The starting design is a 70-residue minibinder that lies against an ester cyclase from Bacteroidota, using two helices and a C-terminal tail. All structures and binding effects described here come from computation rather than measurement.

Target sequence: MIAIDSKKFVQEYFDAISGKPKTPALLGEYISDAELIEHIMVFENAFPNYDLLADDFICEDNKVVVRARAKGKHQGDLMGIAPTGMPIDLPFVIIYEISNEKISKGWLFYDSKVLMDQLGLGSSN

Starting binder sequence: QKIKLKSPQEARMKEALERSLKAGNAESYGFLLMNAKQMYPDLFKYSYRRFKEKFPDYDEEEVMNFKPQF

Predicted complex (target, then binder):
Amino acid sequence: MIAIDSKKFVQEYFDAISGKPKTPALLGEYISDAELIEHIMVFENAFPNYDLLADDFICEDNKVVVRARAKGKHQGDLMGIAPTGMPIDLPFVIIYEISNEKISKGWLFYDSKVLMDQLGLGSSN
Amino acid sequence: QKIKLKSPQEARMKEALERSLKAGNAESYGFLLMNAKQMYPDLFKYSYRRFKEKFPDYDEEEVMNFKPQF
């Protein structure tokens, strides 16, 4: 079996959307999970055109683990947090499952305390 | 009922919680409540009671697990 170059696919996905307006149609070219698309749109609305910067890849079978950073400016509502204008640089890890040549699931891991601190809602100590 | 806010950061968290409440958005409130639980015990206790009062039909476990994706 030819292993699909999952690293290249996810790099192409990041390149296609990083720093650009993200829409359900564009995301749907890479993602088959409608709920994942909906949740990404929550973040895009809060941080228009946010960057996705891949730092590291680990690939096995149909799973791609990406260690990455999300960078943007808080210009829209984020889950009740009014726009602060603050920049973010948020380290995260996501596990993508690739099925039928699209991202079929994603599991996101990040430290929400880091996000809250960057937006001025977290305890500095 | 009153709470004493110990910092500007806690006050901003409370403002976000109140904004979510005004919008009737249980999922946003739950997201913020989970974060307050980690950082601001008194604000959490106050806000948790408000959640039960204002969103009685929602399961707090369900809404506190919602979060945006990248």

Target residues are identified as such throughout; all others belong to the binder. On the first helix, Gln9, Arg12 and Met13 meet the target's Gly120–Gly122 loop, Ala16 touches target Ile81, and Arg19 forms a salt bridge with target Asp77. On the second, Ser28, Phe31, Leu32, Asn35 and Met39 cover a hydrophobic surface comprising target Met79, Ile81 and Met116, and Tyr40 follows with hydrogen bonds to the target backbone. In the tail, Gln69 lies against target Leu36, His39, Ile40 and Leu108, while Phe70 sits among nonpolar side chains that include target Phe43 and Phe92.

## Trial 1: positions 9, 38 and 68

With Gln9→Val, Gln38→Met and Pro68→Gly, the predicted grip on the target is far looser than before. Originally, Gln9 lies along target Gly120–Gly122, Gln38 grazes target Ser112, and Pro68 rests on target Val42. The variant cannot be placed reliably, so its contacts are unknown. Glycine may make the tail too flexible, but the three effects cannot be separated.

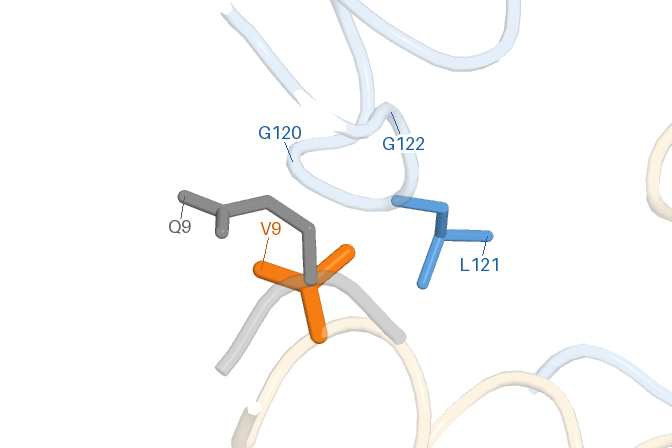
Gln9→Val beside target Gly120, Leu121 and Gly122, with the old side chain gray, the new one orange and target residues blue. Each close-up shows one of several predicted models, with close polar atoms joined by dashes; the text counts only contacts that most of the models share.

## Trial 2: position 9

What Gln9→Ala produces is tighter predicted binding. Glutamine touches target Gly120, Leu121 and Gly122, whereas alanine keeps only the leucine contact. Meanwhile, Met39 and Tyr40 gain packing against target Ser123, suggesting that a smaller side chain lets this loop settle against the binder. The variant becomes the running best.

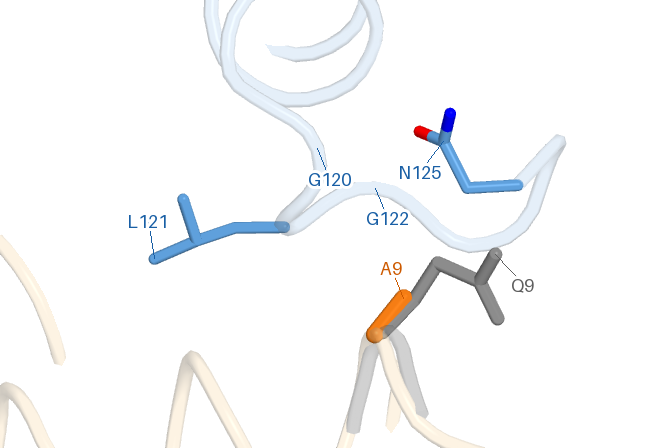
Gln9→Ala beside target Gly120, Leu121, Gly122 and Asn125.

## Trial 3: positions 9, 39 and 69

Computed against the running best, Ala9→Glu, Met39→Leu and Gln69→His are together negative for binding. Glu9 spreads over target Gly120–Gly122, much as glutamine does. Leu39 keeps target Lys113 and Met116 but loses target Gly122 and Ser123. His69 exchanges target Ile40 for Ile94 and makes a backbone hydrogen bond with target His39. A poorer fit at the target loop is plausible, although no substitution is isolated.

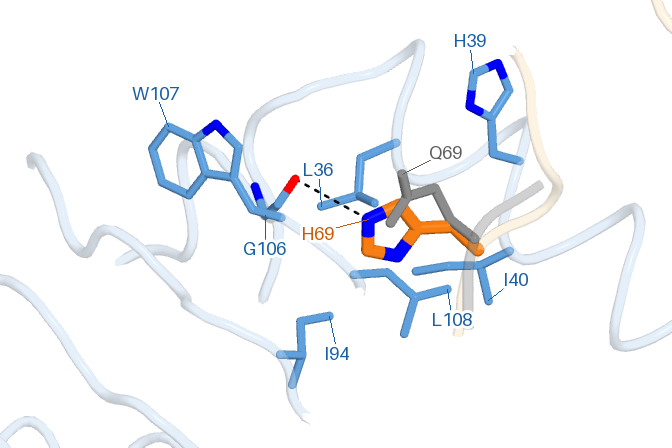
Gln69→His among target Leu36, His39, Ile40, Ile94 and Leu108.

## Trial 4: positions 9, 32 and 70

On a brief inspection, Ala9→Val, Leu32→Phe and Phe70→Gln seem to hurt predicted binding severely. No dependable pose emerges. In the running best, Ala9 touches target Leu121, Leu32 touches target Ile81, and Phe70 occupies a pocket lined by target Phe43, Ala70, Leu90, Phe92, Leu108 and Tyr110. A polar amide probably suits that pocket poorly, though added bulk on either helix may also contribute.

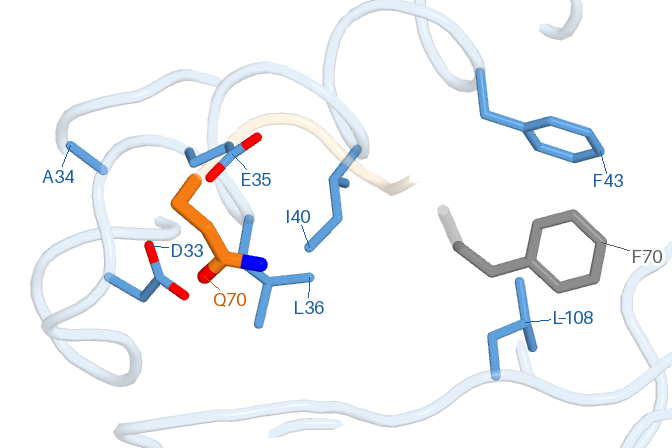
Phe70→Gln, laid onto the earlier design's pose, near target Leu36, Ile40, Phe43 and Leu108.

## Trial 5: positions 9, 19 and 69

The combination of Ala9→Gln, Arg19→His and Gln69→Val merits attention because it greatly impairs modelled binding. Arg19 pairs with target Asp77, hydrogen-bonds to the backbone of target Gly80 and touches target Ala82; the shorter, largely neutral histidine merely rests against that glycine. Val69 loses target Ile40, and Gln9 reverses the earlier favorable substitution. A new contact between Lys67 and target Tyr110 does not compensate.

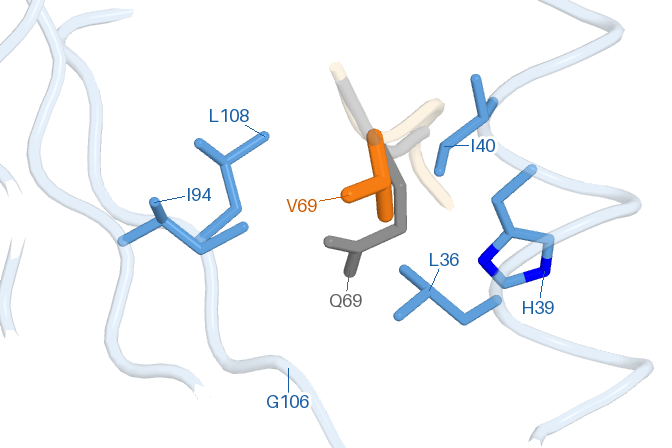
Gln69→Val among target Leu36, His39, Ile40 and Leu108.

## Trial 6: position 28

The Ser28→Met variant's computed hold on the target is looser than that of the running best. Methionine retains serine's contact with target Met79 and also reaches target Ile81. Despite some gains nearby, Phe31 loses target Met79, Phe66 loses target His39, and Gln69 loses target Leu36. The longer side chain may win its extra contact by displacing other parts of the binder.

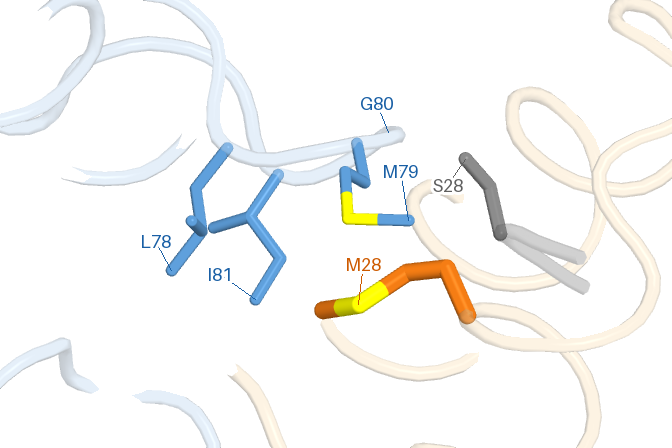
Ser28→Met beside target Leu78, Met79, Gly80 and Ile81.

## Trial 7: position 9

What Ala9→Tyr yields is much weaker predicted binding. The ring gives up target Leu121 and lies against target Gly120, Gly122 and Ser123. Met39 loses the latter two, and Tyr40 loses its hydrogen bond to the backbone of target Gly122. Although the tail gains hydrogen bonds to target Tyr110, bulk at position 9 appears to pry the loop away from its other partners.

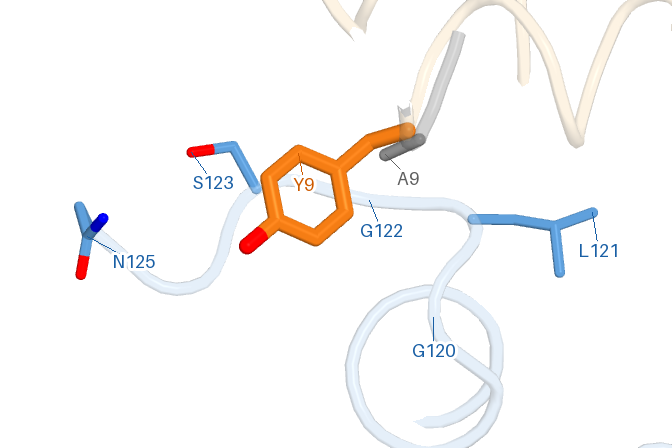
Ala9→Tyr beside target Gly120, Leu121, Gly122 and Ser123.

## Trial 8: positions 9, 16 and 31

For Ala9→Leu, Ala16→His and Phe31→Val, the computed comparison with the running best is strongly negative. The two alanines ordinarily touch target Leu121 and Ile81, respectively, and Phe31 spans target Met79 and Met116. The variant's placement is uncertain, so it is only an inference that two snug sites become crowded while a third is underfilled.

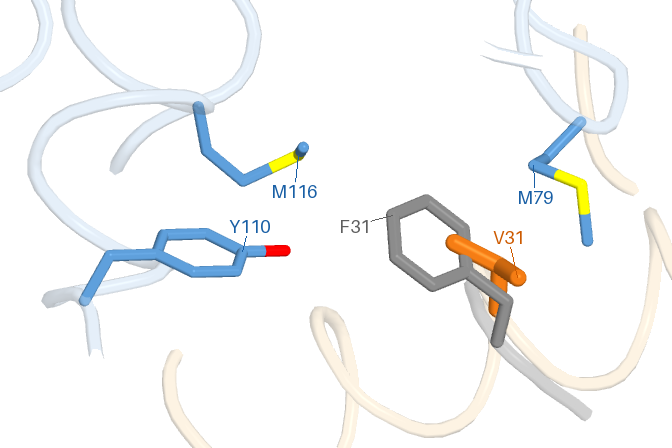
Phe31→Val, superimposed on the earlier design's pose, near target Met79, Tyr110 and Met116.

## Trial 9: positions 19, 28 and 32

At first reading, Arg19→His, Ser28→Tyr and Leu32→Ile appear to harm predicted binding greatly. Tyr28 and Ile32 keep their predecessors' partners, target Met79 and Ile81. His19 again lacks the salt bridge to target Asp77 and the hydrogen bond to target Gly80, and new bonds from Ser20 and Lys67 do not rescue the variant. Two poor results with His19 suggest that arginine matters, though neither tests it alone.

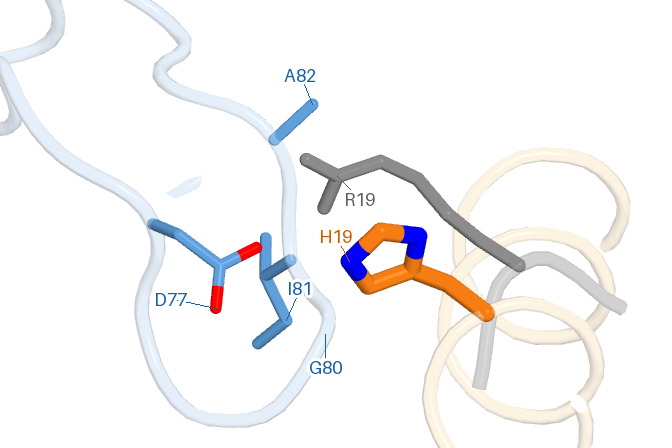
Arg19→His beside target Asp77, Gly80, Ile81 and Ala82.

## Trial 10: positions 3, 69 and 70

The combination of Ile3→Tyr, Gln69→His and Phe70→Ile merits attention because it improves modelled binding. His69 keeps glutamine's packing partners, adds target Ile94 and Gly106, and hydrogen-bonds to the backbones of target His39 and Gly106. Ile70 stays in the hydrophobic pocket, exchanging target Leu90 and Tyr110 for Tyr50, while Lys67 gains a hydrogen bond to the backbone of target Leu108.

Position 3 makes no lasting contact in either form, so a better-seated tail is the likeliest explanation, though no single substitution can be credited. All three join Ala9 in the new running best.

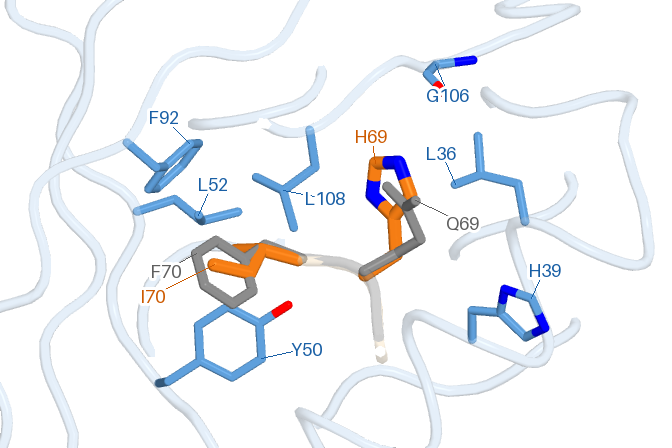
Phe70→Ile and Gln69→His among target His39, Tyr50, Phe92, Gly106 and Leu108.

## Trial 11: positions 9, 12 and 13

With Ala9→Gly, Arg12→Lys and Met13→Arg, the expected grip is far looser, and no reliable complex is obtained. In the running best, Ala9 touches target Leu121, Arg12 hydrogen-bonds to the backbone of target Gly120, and Met13 lies against target Met116 and Leu121. Glycine may destabilize the helix, lysine may miss the hydrogen bond, and arginine would bring charge to a nonpolar patch.

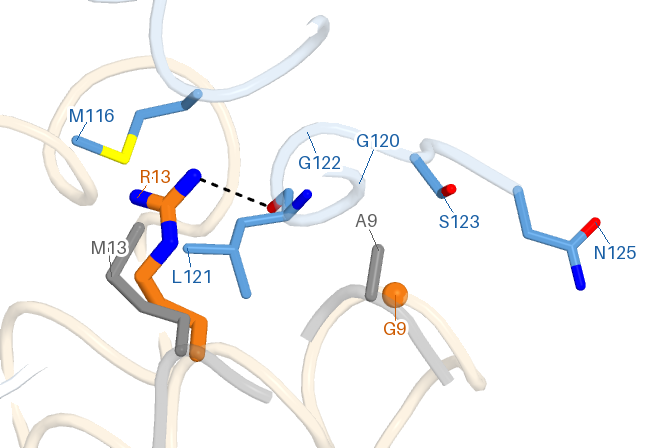
Met13→Arg and Ala9→Gly near target Met116, Gly120, Leu121 and Gly122.

## Trial 12: positions 9, 20 and 31

What Ala9→Glu, Ser20→Val and Phe31→Trp produce is much weaker computed binding. Glu9 adds target Gly122, Trp31 adds target Leu78 and Ile81, and Val20, like serine, only brushes target Met79 and Gly80. However, Met13 loses target Met116, Met39 loses target Ser123, and Tyr40 loses its hydrogen bond to target Gly122. These losses apparently outweigh the added packing.

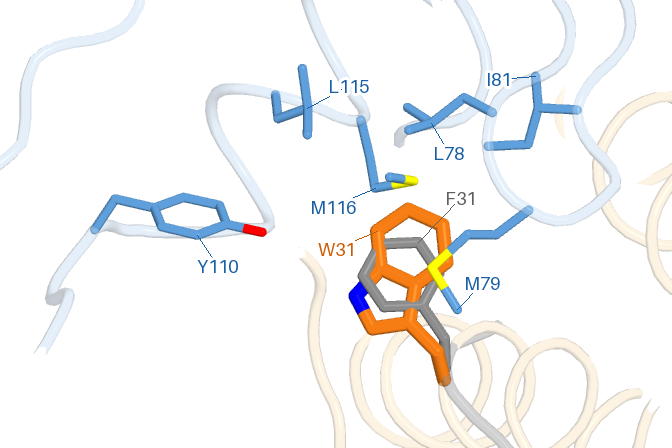
Phe31→Trp among target Leu78, Met79, Ile81 and Met116.

## Trial 13: position 9

Computed alone against the running best, Ala9→Glu is negative for binding. Glutamate reaches beyond target Leu121 to Gly122, while Met39 loses target Ser123 and Lys67 loses its hydrogen bond to target Leu108. This again suggests that longer side chains disturb the loop. The penalty is smaller than in trial 12, so glutamate alone does not account for that result.

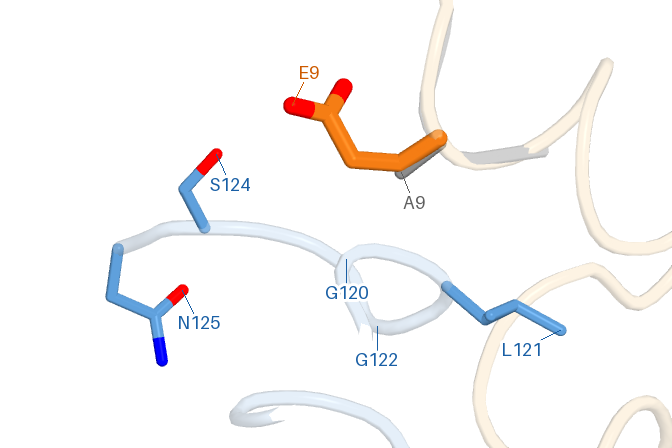
Ala9→Glu beside target Gly120, Leu121 and Gly122.

## Trial 14: position 31

On a brief inspection, Phe31→Trp seems about neutral for predicted binding. The indole keeps target Met79 and Met116 and extends to target Leu78 and Ile81. The site apparently accommodates a larger aromatic ring, but the contacts do not explain why the extra packing brings no benefit. The running best retains Phe31.

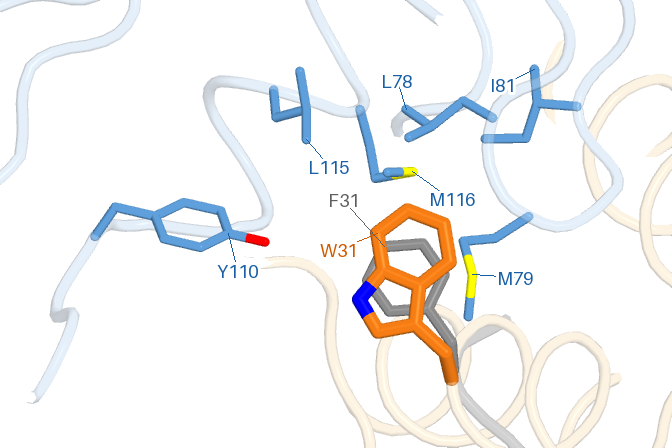
Phe31→Trp with target Leu78, Met79, Ile81, Tyr110, Leu115 and Met116.

## Trial 15: position 13

Met13→Ile is instructive because it sharply impairs predicted binding. Methionine bridges target Met116 and Leu121, whereas isoleucine reaches only the latter. Arg12 switches its hydrogen bond from the backbone of target Gly120 to that of target Ala82, and Arg19 and Met39 also lose packing. Hydrophobicity alone seems insufficient here; the site probably needs methionine's flexible, unbranched reach.

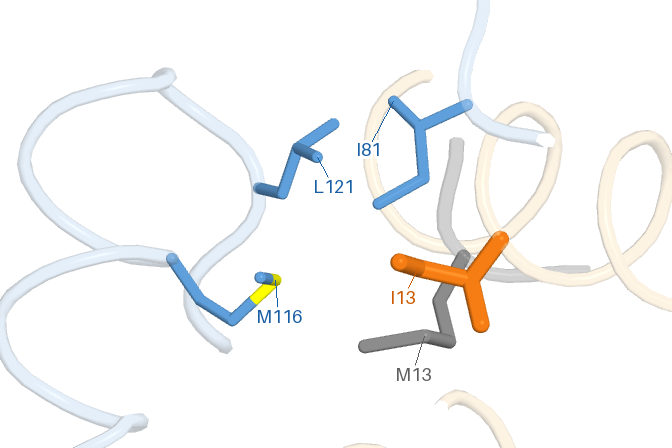
Met13→Ile among target Ile81, Met116 and Leu121.

## Trial 16: position 39

The Met39→Ala variant's modelled grip is looser than before. Methionine lies across target Met116, Gly122 and Ser123, while alanine scarcely reaches the last of these. In the tail, Lys67 and His69 lose their hydrogen bonds to target Leu108 and His39, respectively. The long side chain may therefore help to position the binder as well as fill local space.

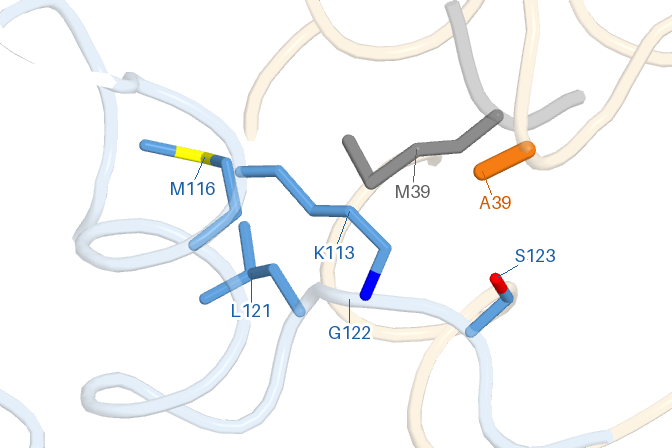
Met39→Ala near target Lys113, Met116, Gly122 and Ser123.

## Trial 17: positions 9, 40 and 69

What Ala9→Ile, Tyr40→Met and His69→Phe yield is far weaker predicted binding, without a trustworthy pose. Methionine lacks the hydroxyl of Tyr40, which hydrogen-bonds to the backbone of target Leu121–Ser123, and phenylalanine cannot reproduce the side-chain bond from His69 to target Gly106. Isoleucine also adds bulk beside target Leu121. Any of these could contribute.

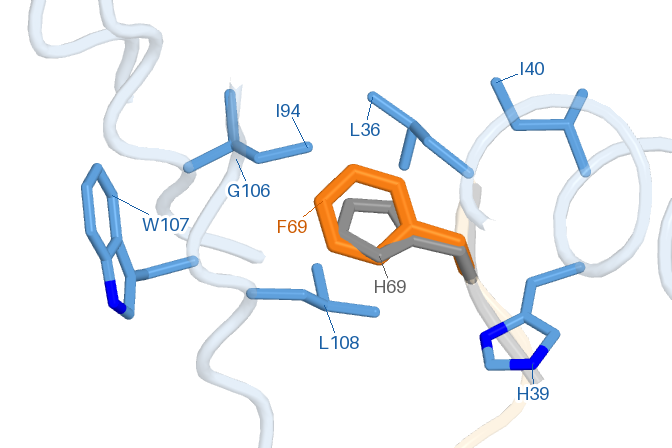
His69→Phe among target Leu36, His39, Ile94, Gly106 and Leu108.

## The resulting design

The best design overall is that of trial 10, which carries Ile3→Tyr, Gln9→Ala, Gln69→His and Phe70→Ile. It is predicted to bind better than the starting design, and its interface is modelled with confidence.

Final binder sequence: QKYKLKSPAEARMKEALERSLKAGNAESYGFLLMNAKQMYPDLFKYSYRRFKEKFPDYDEEEVMNFKPHI

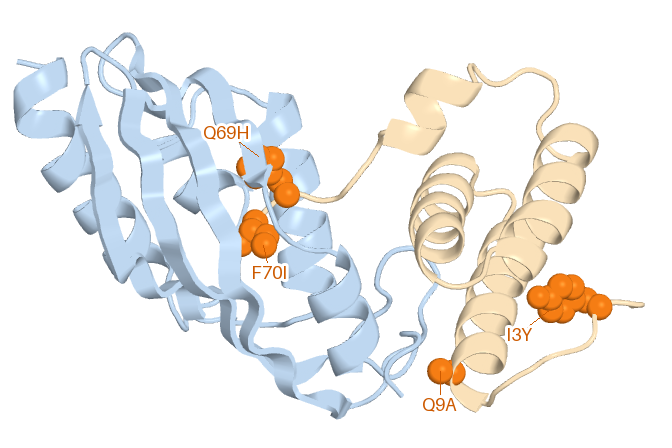
The final complex, with the target pale blue, the binder pale orange and side chains that differ from the start as orange spheres.

Around target Met116 and the Gly120–Ser123 loop, the predictions favor a small alanine at position 9 and long, flexible methionines at 13 and 39, each supported by single substitutions. Against target Met79, they prefer serine to methionine at 28 and accept either phenylalanine or tryptophan at 31. Less directly, since the evidence comes from combined substitutions, they favor Arg19 opposite target Asp77, Arg12 and Tyr40 bonding to the target backbone, and a tail that pairs a hydrogen-bonding His69 with a hydrophobic Ile70.

The predictions disfavor larger residues at 9, isoleucine at 13 and truncation at 39, and more tentatively a polar residue at 70 or the removal of polar anchors. They reward side chains that fit while preserving their neighbors' interactions, and added contact alone does not ensure better predicted binding.